# Side-chain swaps in an antibody against an archaeal hydrogenase maturation protease

Target, an archaeal hydrogenase maturation protease: MRIGIIGPGKLKKKEEIKKVAEILSKLDVEIVMTPDKKSTSEFFAKEYLEFGGQKVFIVVPLEDKEFGYSWVNLELGENINCISWRNQPERLNEECDVLISLGYSVGGLIEIGYSKWFKKKPVYILEEFVDSKLPEELEESLDLIYLKIDDLEDRLKDEK

Starting antibody Fv, numbered sequentially along each chain: VH: QVQLEQSGAEVKKPGSSVKVSCKASGPTGKYYQISWVRQAPGQGLEWMGRISPSSGYTNYAQKFQGRVTFTADKSTATSYMELRSLKSEDTAVYYCARSDAILSPLTFAVWGLGTTVTVSS VL: DIVMTQSPLSLPVIPGEPASISCRSSQSLVRSGGTTYLDWYLQKPGQSPQLLIYLASNRFSGVPDRFSGSGSGTDFTLTISRVEAEDVGVYYCLQSLQSESPTFGGGTKLEIK

Structure prediction before any mutation:
């Protein structure tokens, strides 16, 4: 199973991120993400690898001439070229079976929204990282799963 | 491009300790791991464990747990392996090897030349 | 720990002919995402090991295309399409599926007749 990790640009809740990284590092899973330098995603990837995590794939637009990609930490995994930033949310969803949100951001909401077009893939929103649920109206179009970090391992084993 | 330079050969008595160094030179990133792998005379390769120099995190093979210590000095780009309570069966060539997450965290793309440690009375 | 078994132990070959080296693991090396955690190394006489193939089938930079890796699950093969004199040495497979206990195979010595 490949898990797409999404999170905000600001680094917060380091201890909670470490818990998620340790859990996922011991499961039969691989990680797909875009780890911006100094972000929640970058810290997660570093901790995941330090705990013995096997594989990180980096969705990054290696051909993007509009913005570039200098803020992505390419040292943390194998690149998957998504061509442009406009394609990044689609390619992330294409490469993973499940999304896990480590907090909300505009980019993260775009990635969550794209899950509708990938058979409404499960989107795990970890309650320790958010102040509130997304609007209830979205539950008809998305498969949103709110849970505590401590329940994550058991829930992922049911996804198989 | 990246090269790993190891310290010289050592002759040790049983019960003593040895500390082998591994200095990285050339263009290096920040997120790599150094593994230690040994090879007894006429035998195969045996992984001893790894260190992440950026964090100091270590992982030791069960066989060596309690007898080996890895350290790293980021300012000199040098990693160290110390093996204690040496026995004659610890006679081997000790290699350091570098891996980067770009390929795989335990894919050893760069190797040192090895350090021969001889344990004899 | 995952046991890695290599065969043959010794392989005498004639330059210009093909060679195949087998590696078998005691359990599958494939994670559910499809990645296979099996690498191949060559140790030439008097030298340190060098990476040939990573993650079952990817040639490392600078490795001649006469080397290829194949296999699935528990059975893996390193193939040399045309053996050259410089290919002499001991070939090792490595599993890295268990990041806390990676293990090497016992080695296959390739010799020129």
């Amino acid at each position: 199973m490949r898990i797409g990790i999404i999170g905000p640009g600001k680094l917060k809740k380091k201890e909670e991120i470490k818990k998620v990284a340790e859990i996922l590092s011991k499961l039969d899973v691989e990680i797909v993400m875009t780890p911006d330098k100094k972000s929640t995603s970058e810290f997660f990837a570093k901790e995941y690898l330090e705990f013995g995590g096997q594989k990180v794939f980096i969705v990054v637009p290696l051909e993007d001439k509009e913005f570039g990609y200098s803020w992505v930490n390419l040292e943390l995994g194998e690149n998957i070229n998504c061509i442009s930033w406009r394609n990044q949310p689609e390619r992330l969803n294409e490469e993973c079976d499940v999304l896990i949100s480590l907090g909300y951001s505009v980019g993260g909401l775009i990635e969550i929204g794209y899950s509708k077009w990938f058979k409404k893939k499960p989107v795990y929103i970890l309650e320790e990282f958010v102040d509130s649920k997304l609007p209830e109206e979205l539950e008809e179009s998305l498969d949103l799963i709110y849970l505590k970090i401590d329940d994550l391992e058991d829930r992922l084993k049911d996804e198989k | 491009q990246v090269q790993l330079e190891q310290s010289g050969a050592e002759v040790k008595k049983p019960g003593s300790s040895v500390k082998v160094s591994c200095k990285a030179s050339g263009p290096t990133g920040k997120y790599y791991q150094i593994s230690w792998v040994r090879q007894a005379p006429g035998q195969g390769l045996e992984w001893m464990g790894r260190i992440s120099p950026s964090s100091g995190y270590t992982n030791y093979a069960q066989k060596f747990q309690g007898r080996v210590t890895f350290t790293a000095d980021k300012s000199t780009a040098t990693s160290y392996m110390e093996l204690r309570s040496l026995k004659s069966e610890d006679t081997a060539v000790y290699y350091c090897a570098r891996s980067d997450a770009i390929l795989s965290p335990l894919t050893f793309a760069v190797w040192g030349l090895g350090t021969t440690v001889t344990v004899s009375s | 720990d995952i046991v890695m078994t290599q065969s043959p132990l010794s392989l005498p070959v004639i330059p210009g002919e093909p060679a195949s080296i087998s590696c078998r693991s005691s359990q599958s090396l494939v994670r559910s995402g499809g990645t296979t955690y099996l690498d191949w190394y060559l140790q030439k006489p008097g030298q340190s090991p060098q990476l040939l193939i990573y993650l079952a089938s990817n040639r490392f930079s600078g490795v001649p295309d006469r080397f290829s890796g194949s296999g699935s699950g528990t059975d893996f093969t390193l193939t040399i399409s045309r053996v050259e004199a410089e290919d002499v040495g001991v070939y090792y497979c490595l599993q890295s599926l268990q990041s806390e206990s990676p293990t090497f195979g016992g080695g296959t010595k390739l010799e020129i007749k």

All structures and binding outcomes here are computational estimates, and none was measured.

## 1. Light Glu100Tyr

Light Glu100Tyr, in CDR-L3, was predicted to bind far better than the starting design and was kept. The glutamate had made no stable contact, whereas the tyrosine hydrogen-bonded to the backbone of target Phe51. A longer, neutral donor plausibly suited this acidic region better.

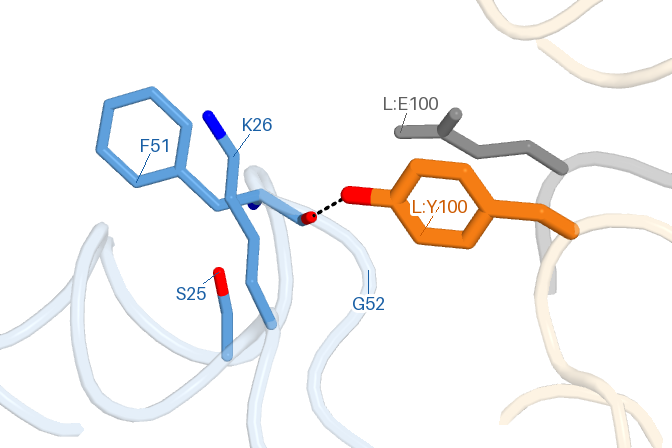
Light Glu100Tyr near target Lys26, Phe51 and Gly52, with the old side chain gray, the new one orange and target residues blue. Dashes in these pictures mark polar contacts in a single prediction; only those that persist from model to model count as bonds in the text.

## 2. Heavy Tyr57Trp

Heavy Tyr57Trp, in CDR-H2, underperformed the best design so far in silico and was dropped. Tyrosine had rested against target Glu50 and Phe51, while tryptophan lay against Phe51 and Gly52. Losing the contact with Glu50 may have outweighed the larger ring surface.

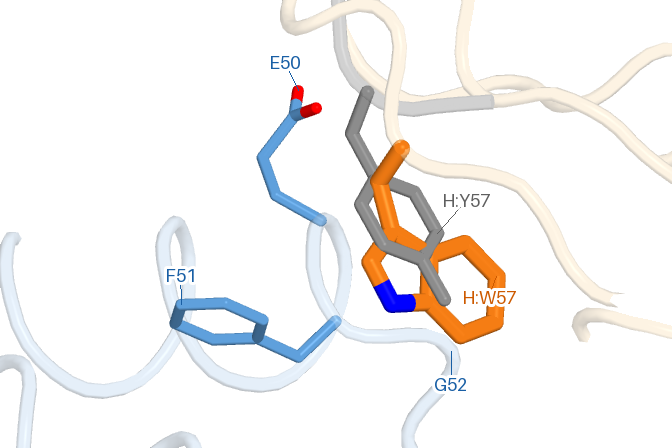
Heavy Tyr57Trp beside target Glu50, Phe51 and Gly52.

## 3. Heavy Ala101Lys, heavy Ile102Tyr and light Ser99Asn

Heavy Ala101Lys and Ile102Tyr with light Ser99Asn were expected to hurt greatly and were discarded. No reliable complex emerged. Previously, heavy Ala101 had nestled against target Leu49 and Leu76, heavy Ile102 had grazed the region around target Glu75, and light Ser99 had hydrogen-bonded to the target Gly52 backbone. Lysine may have fitted poorly between the leucines, but no swap was isolated.

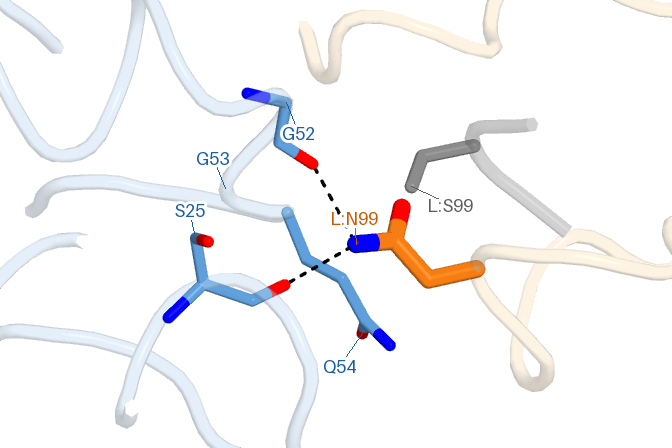
Light Ser99Asn near target Ser25, Gly52, Gly53 and Gln54.

## 4. Light Arg31Lys

With light Arg31Lys, in CDR-L1, the candidate was predicted to bind better and became the best design so far. Arginine had formed a salt bridge with target Asp28 and a hydrogen bond with Gln54, and lysine retained only the packing against Glu30. These losses did not explain the gain, although new backbone hydrogen bonds from light Ser32 to target Met1 and Asp28, and from heavy Lys30 to target Glu75, may have compensated.

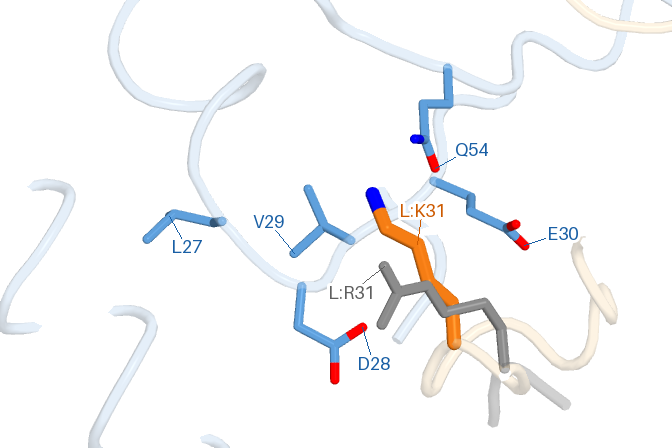
Light Arg31Lys beside target Asp28, Glu30 and Gln54.

## 5. Heavy Ser55Asn, heavy Ala101Thr and light Tyr37Arg

Combining heavy Ser55Asn and Ala101Thr with light Tyr37Arg gave a much weaker expected binder, which was set aside. Its placement on the target was uncertain. The swaps removed the serine hydroxyl bonded to target Glu50, the alanine against Leu49 and Leu76, and the tyrosine that bonded to Glu30 and leaned on Gln54. Any of them could have been responsible.

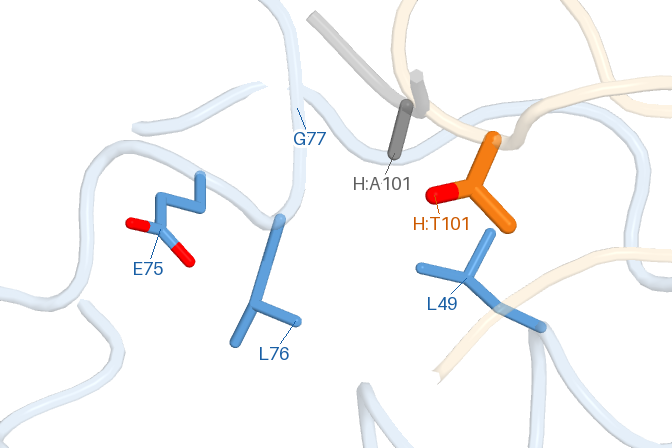
Heavy Ala101Thr near target Leu49, Glu75 and Leu76.

## 6. Heavy Leu106Tyr

Heavy Leu106Tyr, in CDR-H3, left predicted binding essentially unchanged and was not adopted. Leucine had no lasting contact, while tyrosine hydrogen-bonded to the target Gly52 backbone. Lost bonds to target Glu75 and Met1, and rearranged ones around Glu50, may have offset this.

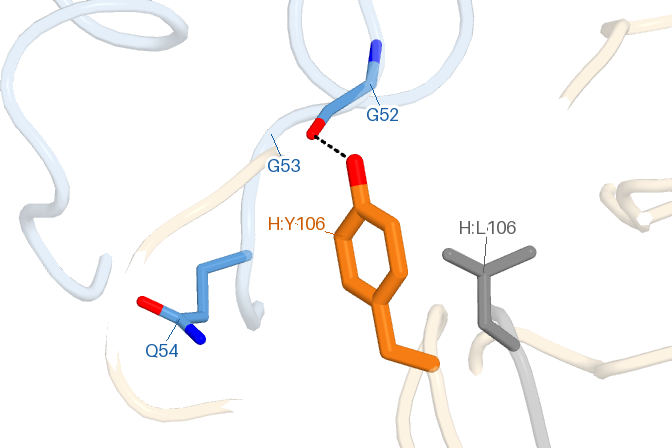
Heavy Leu106Tyr beside target Gly52, Gly53 and Gln54.

## 7. Heavy Gly29Leu and Arg50Ser

Heavy Gly29Leu with Arg50Ser underperformed severely in silico and was discarded. The model could not place this antibody with confidence. The glycine had only brushed target Glu75, but the arginine had hydrogen-bonded to the target Glu50 backbone. Serine may have been too short to do so, or leucine may have strained CDR-H1.

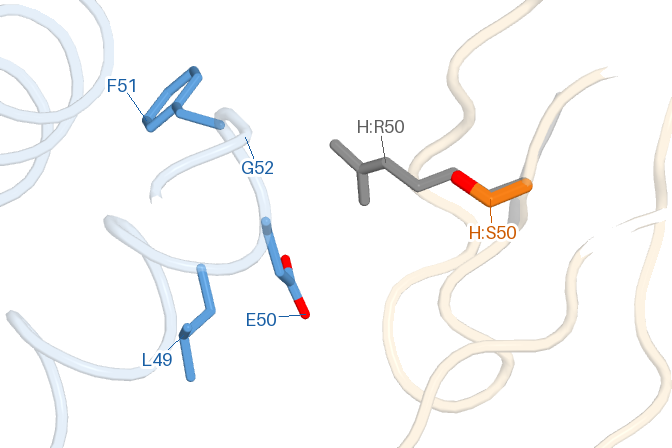
Heavy Arg50Ser near target Glu50, Phe51 and Gly52, with the variant laid onto the earlier design's pose.

## 8. Light Gly33Asp

Light Gly33Asp was predicted to bind far worse and was dropped. The glycine backbone had hydrogen-bonded to target Arg2, and the variant had no dependable binding mode. The new carboxylate was plausibly repelled by nearby acidic target residues such as Glu30.

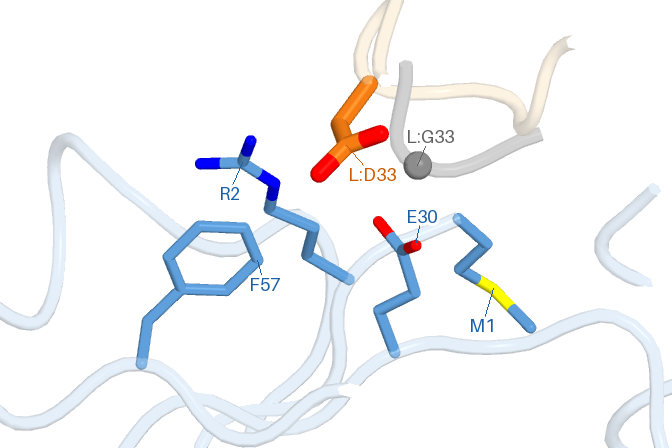
Light Gly33Asp near target Arg2 and Glu30, with the variant laid onto the earlier design's pose.

## 9. Light Ser32Ile and Tyr100Phe

Together, light Ser32Ile and Tyr100Phe were expected to hurt substantially and were not kept. No trustworthy pose was found. The serine had hydrogen-bonded to target Met1 and Asp28, and the tyrosine to the Phe51 backbone. Each swap removed a hydroxyl facing the target's main chain, a likely cost that could not be divided between them.

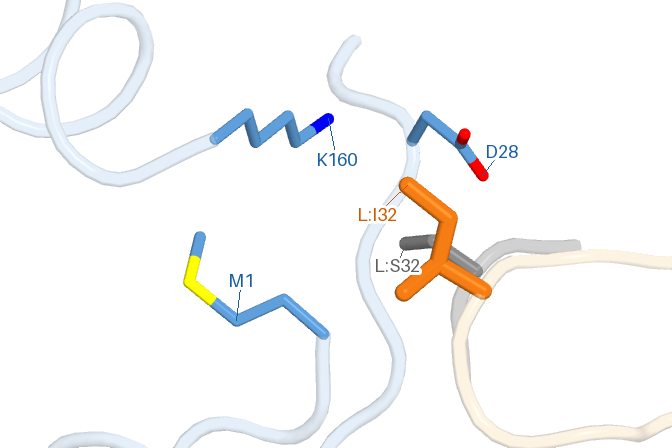
Light Ser32Ile near target Met1 and Asp28, with the variant laid onto the earlier design's pose.

## 10. Light Gly33Lys

Light Gly33Lys performed about as well in silico as the best design so far, which stayed in place. In exchange for glycine's backbone bond to target Arg2, lysine packed against Arg2, Glu95 and Cys96, hydrogen-bonded to the Glu94 backbone and formed a salt bridge with Asp97. This acidic pocket apparently tolerated positive charge far better than negative, though lost bonds to target Met1 and Glu75 may have cancelled any benefit.

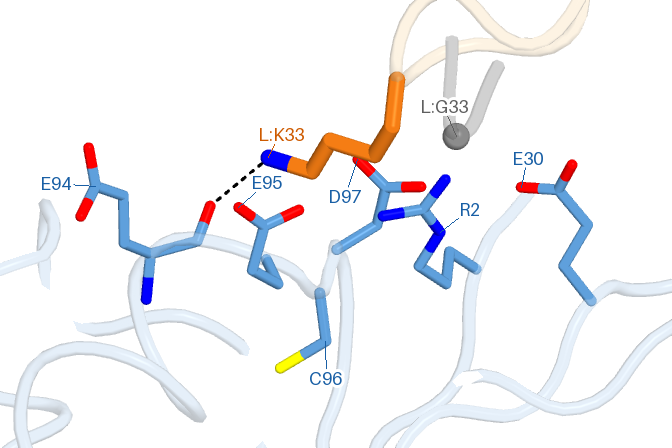
Light Gly33Lys among target Arg2, Glu94, Glu95, Cys96 and Asp97, with the old binder laid onto the new pose.

## 11. Heavy Ser55Val and Ala101Thr

A much weaker binder was expected from heavy Ser55Val plus Ala101Thr, and neither was retained. Valine touched target Glu50 but could not replace serine's hydrogen bond. Threonine scarcely reached target Leu49 and lost alanine's contact with Leu76, suggesting that a branched, polar side chain fitted poorly there. Either change could have driven the decline.

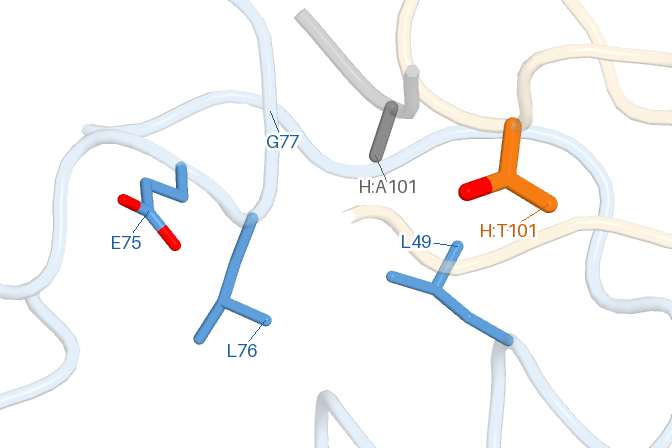
Heavy Ala101Thr beside target Leu49, Glu75 and Leu76.

## 12. Light Gly34Ser and Tyr100Phe

The candidate carrying light Gly34Ser and Tyr100Phe was predicted to bind worse and was dropped. Serine lost glycine's faint contact with target Glu30, and neighbouring light Gly33 lost its bond to target Arg2. Phenylalanine lay against target Lys26 but lacked the hydroxyl that had bonded to Phe51. Both a shifted CDR-L1 and the missing hydroxyl were plausible causes.

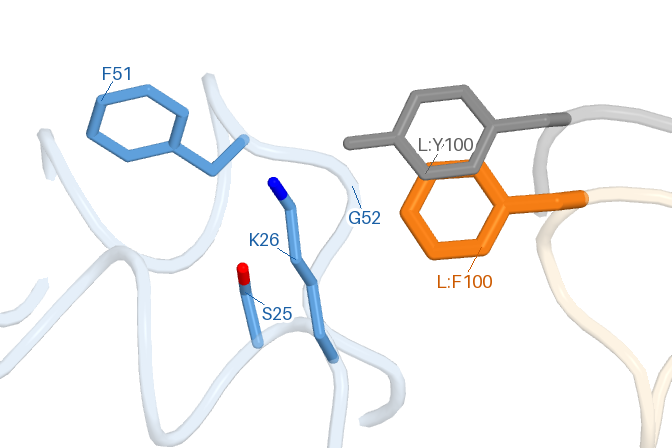
Light Tyr100Phe near target Ser25, Lys26 and Phe51.

## 13. Heavy Leu106Tyr and light Lys31His

Heavy Leu106Tyr with light Lys31His outperformed the best design so far in silico, and both were carried forward. Tyrosine again reached the target Gly52 backbone. Histidine kept lysine's packing against target Glu30, added contact with Met1 and hydrogen-bonded to the Asp28 backbone. Since the tyrosine alone had been neutral, the gain probably came from the histidine or from the pairing.

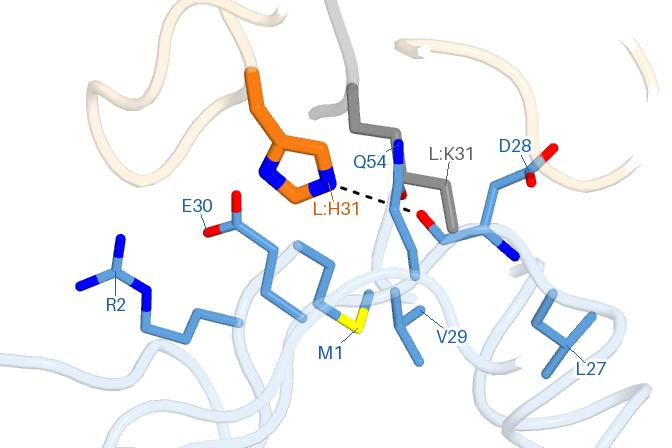
Light Lys31His beside target Met1, Asp28 and Glu30.

## 14. Heavy Ser54Asn and light His31Leu

Predicted binding was far worse with heavy Ser54Asn and light His31Leu, so both were discarded. The complex could not be modelled reliably. Serine had hydrogen-bonded to target Glu50, and histidine to the Asp28 backbone. Leucine's side chain offered no donor and asparagine may have been too long, but their effects were not separated.

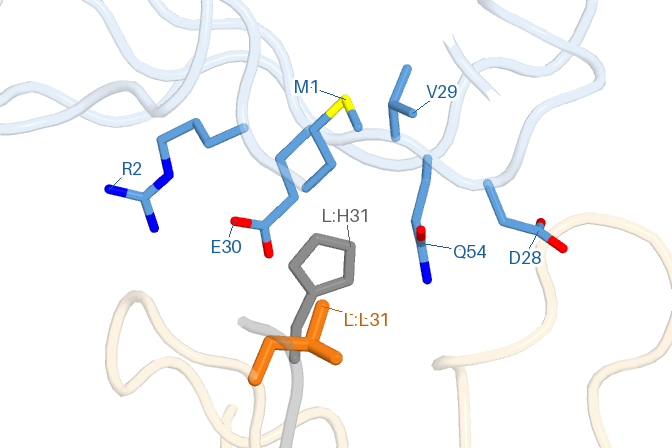
Light His31Leu near target Met1, Asp28 and Glu30, with the variant laid onto the earlier design's pose.

## 15. Heavy Pro105Phe and light Tyr100Ala

Heavy Pro105Phe with light Tyr100Ala was expected to hurt and was not adopted. Phenylalanine contacted target Leu49 instead of proline's partners, Gln54 and Lys55. Alanine lost tyrosine's hydrogen bonds to target Ser25 and Phe51 and its packing against Lys26 and Gly52. Both swaps thus gave up contacts around the target's Gly52–Gln54 loop, which may explain the result.

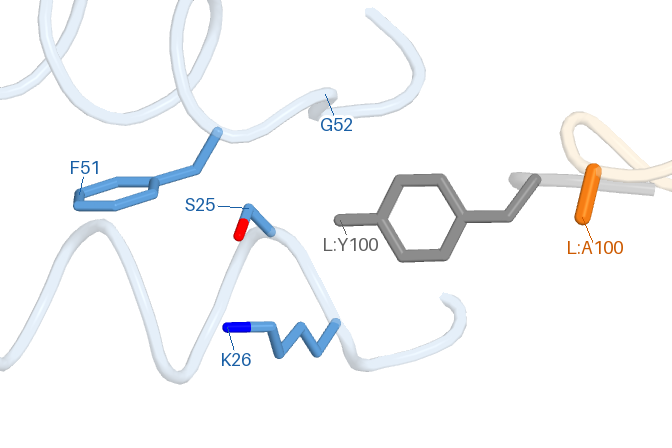
Light Tyr100Ala near target Ser25, Lys26, Phe51 and Gly52.

## 16. Heavy Pro105Ser

Heavy Pro105Ser, in CDR-H3, was expected to be a stronger binder and became the best design so far. Proline had only packed against target Gln54 and Lys55. Serine stayed against Gln54 and hydrogen-bonded to the Gly53 and Gln54 backbone, using both its side chain and its main chain. Its hydroxyl and free amide NH, which proline lacks, probably suited this exposed loop.

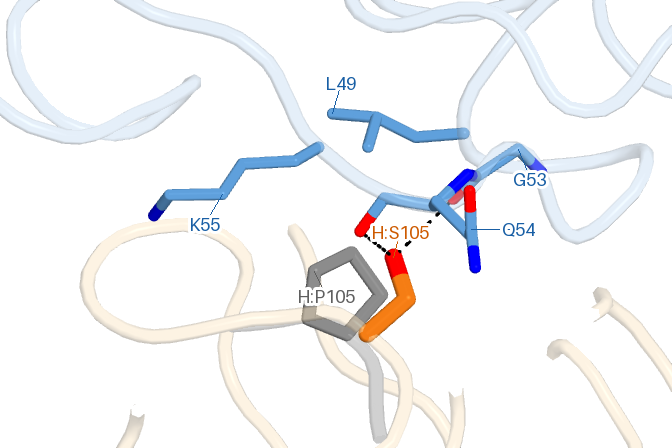
Heavy Pro105Ser beside target Gly53, Gln54 and Lys55.

## 17. Heavy Tyr57Ser, light His31Lys and light Gly33Lys

Heavy Tyr57Ser with light His31Lys and Gly33Lys was predicted to bind better, and all were kept. Serine traded tyrosine's bond to target Lys18 and packing on Glu50 and Phe51 for a hydrogen bond to the Glu50 backbone. Light Lys31 preserved histidine's bonds to target Asp28 and Gln54. Light Lys33 gave up glycine's bond to target Arg2 but bonded to the Glu94 and Cys96 backbone and formed a salt bridge with Asp97. That swap had been neutral alone in an earlier design, so the gain could not be assigned to any one change.

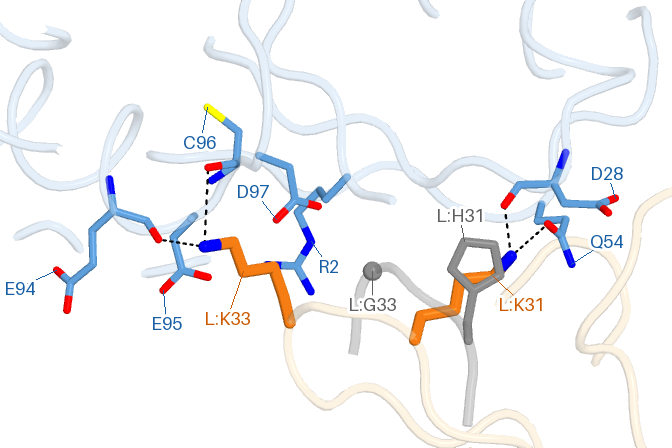
Light His31Lys and Gly33Lys near target Arg2, Asp28, Gln54, Glu95 and Asp97.

## The best design and what the target favors

Candidate 17 was the best overall, with a confidently modelled interface and far better predicted binding than the start. It carried heavy Tyr57Ser, Pro105Ser and Leu106Tyr, and light Arg31Lys, Gly33Lys and Glu100Tyr.

Final sequence: VH: QVQLEQSGAEVKKPGSSVKVSCKASGPTGKYYQISWVRQAPGQGLEWMGRISPSSGSTNYAQKFQGRVTFTADKSTATSYMELRSLKSEDTAVYYCARSDAILSSYTFAVWGLGTTVTVSS VL: DIVMTQSPLSLPVIPGEPASISCRSSQSLVKSKGTTYLDWYLQKPGQSPQLLIYLASNRFSGVPDRFSGSGSGTDFTLTISRVEAEDVGVYYCLQSLQSYSPTFGGGTKLEIK

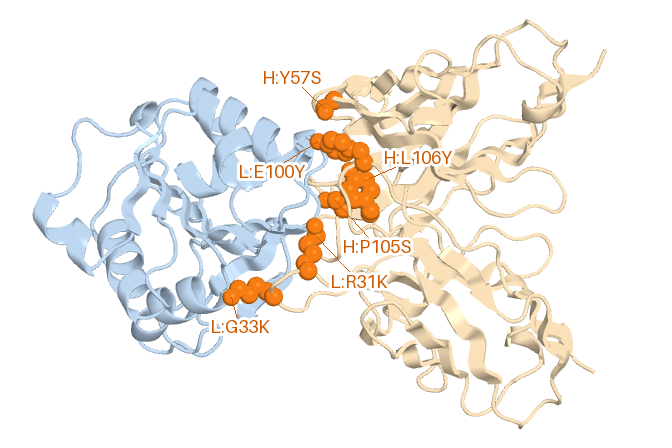
The whole final complex, with the target pale blue, the binder pale orange and side chains that differ from the start as orange spheres.

The predictions favored hydrogen bonds to the target's exposed backbone from Glu50 to Gln54. The clearest support was for tyrosine at light 100 and serine at heavy 105, each of which helped alone. Heavy Arg50, Tyr106 and serines at heavy 52, 54, 55 and 57 completed this network, with small hydroxyls surrounding target Glu50.

At the acidic patch of target Asp28, Glu30 and Asp97, the predictions favored polar donors: lysine or histidine at light 31, serine at light 32 and tyrosine at light 37. Light 33 accepted glycine or lysine. Against target Leu49 and Leu76, alanine remained the preferred residue at heavy 101.

The clearest things to avoid were aspartate at light 33 and tryptophan at heavy 57. Enlarging heavy Ala101, or replacing interface hydrogen-bond donors with nonpolar side chains, also accompanied worse predicted binding, although only in combined swaps.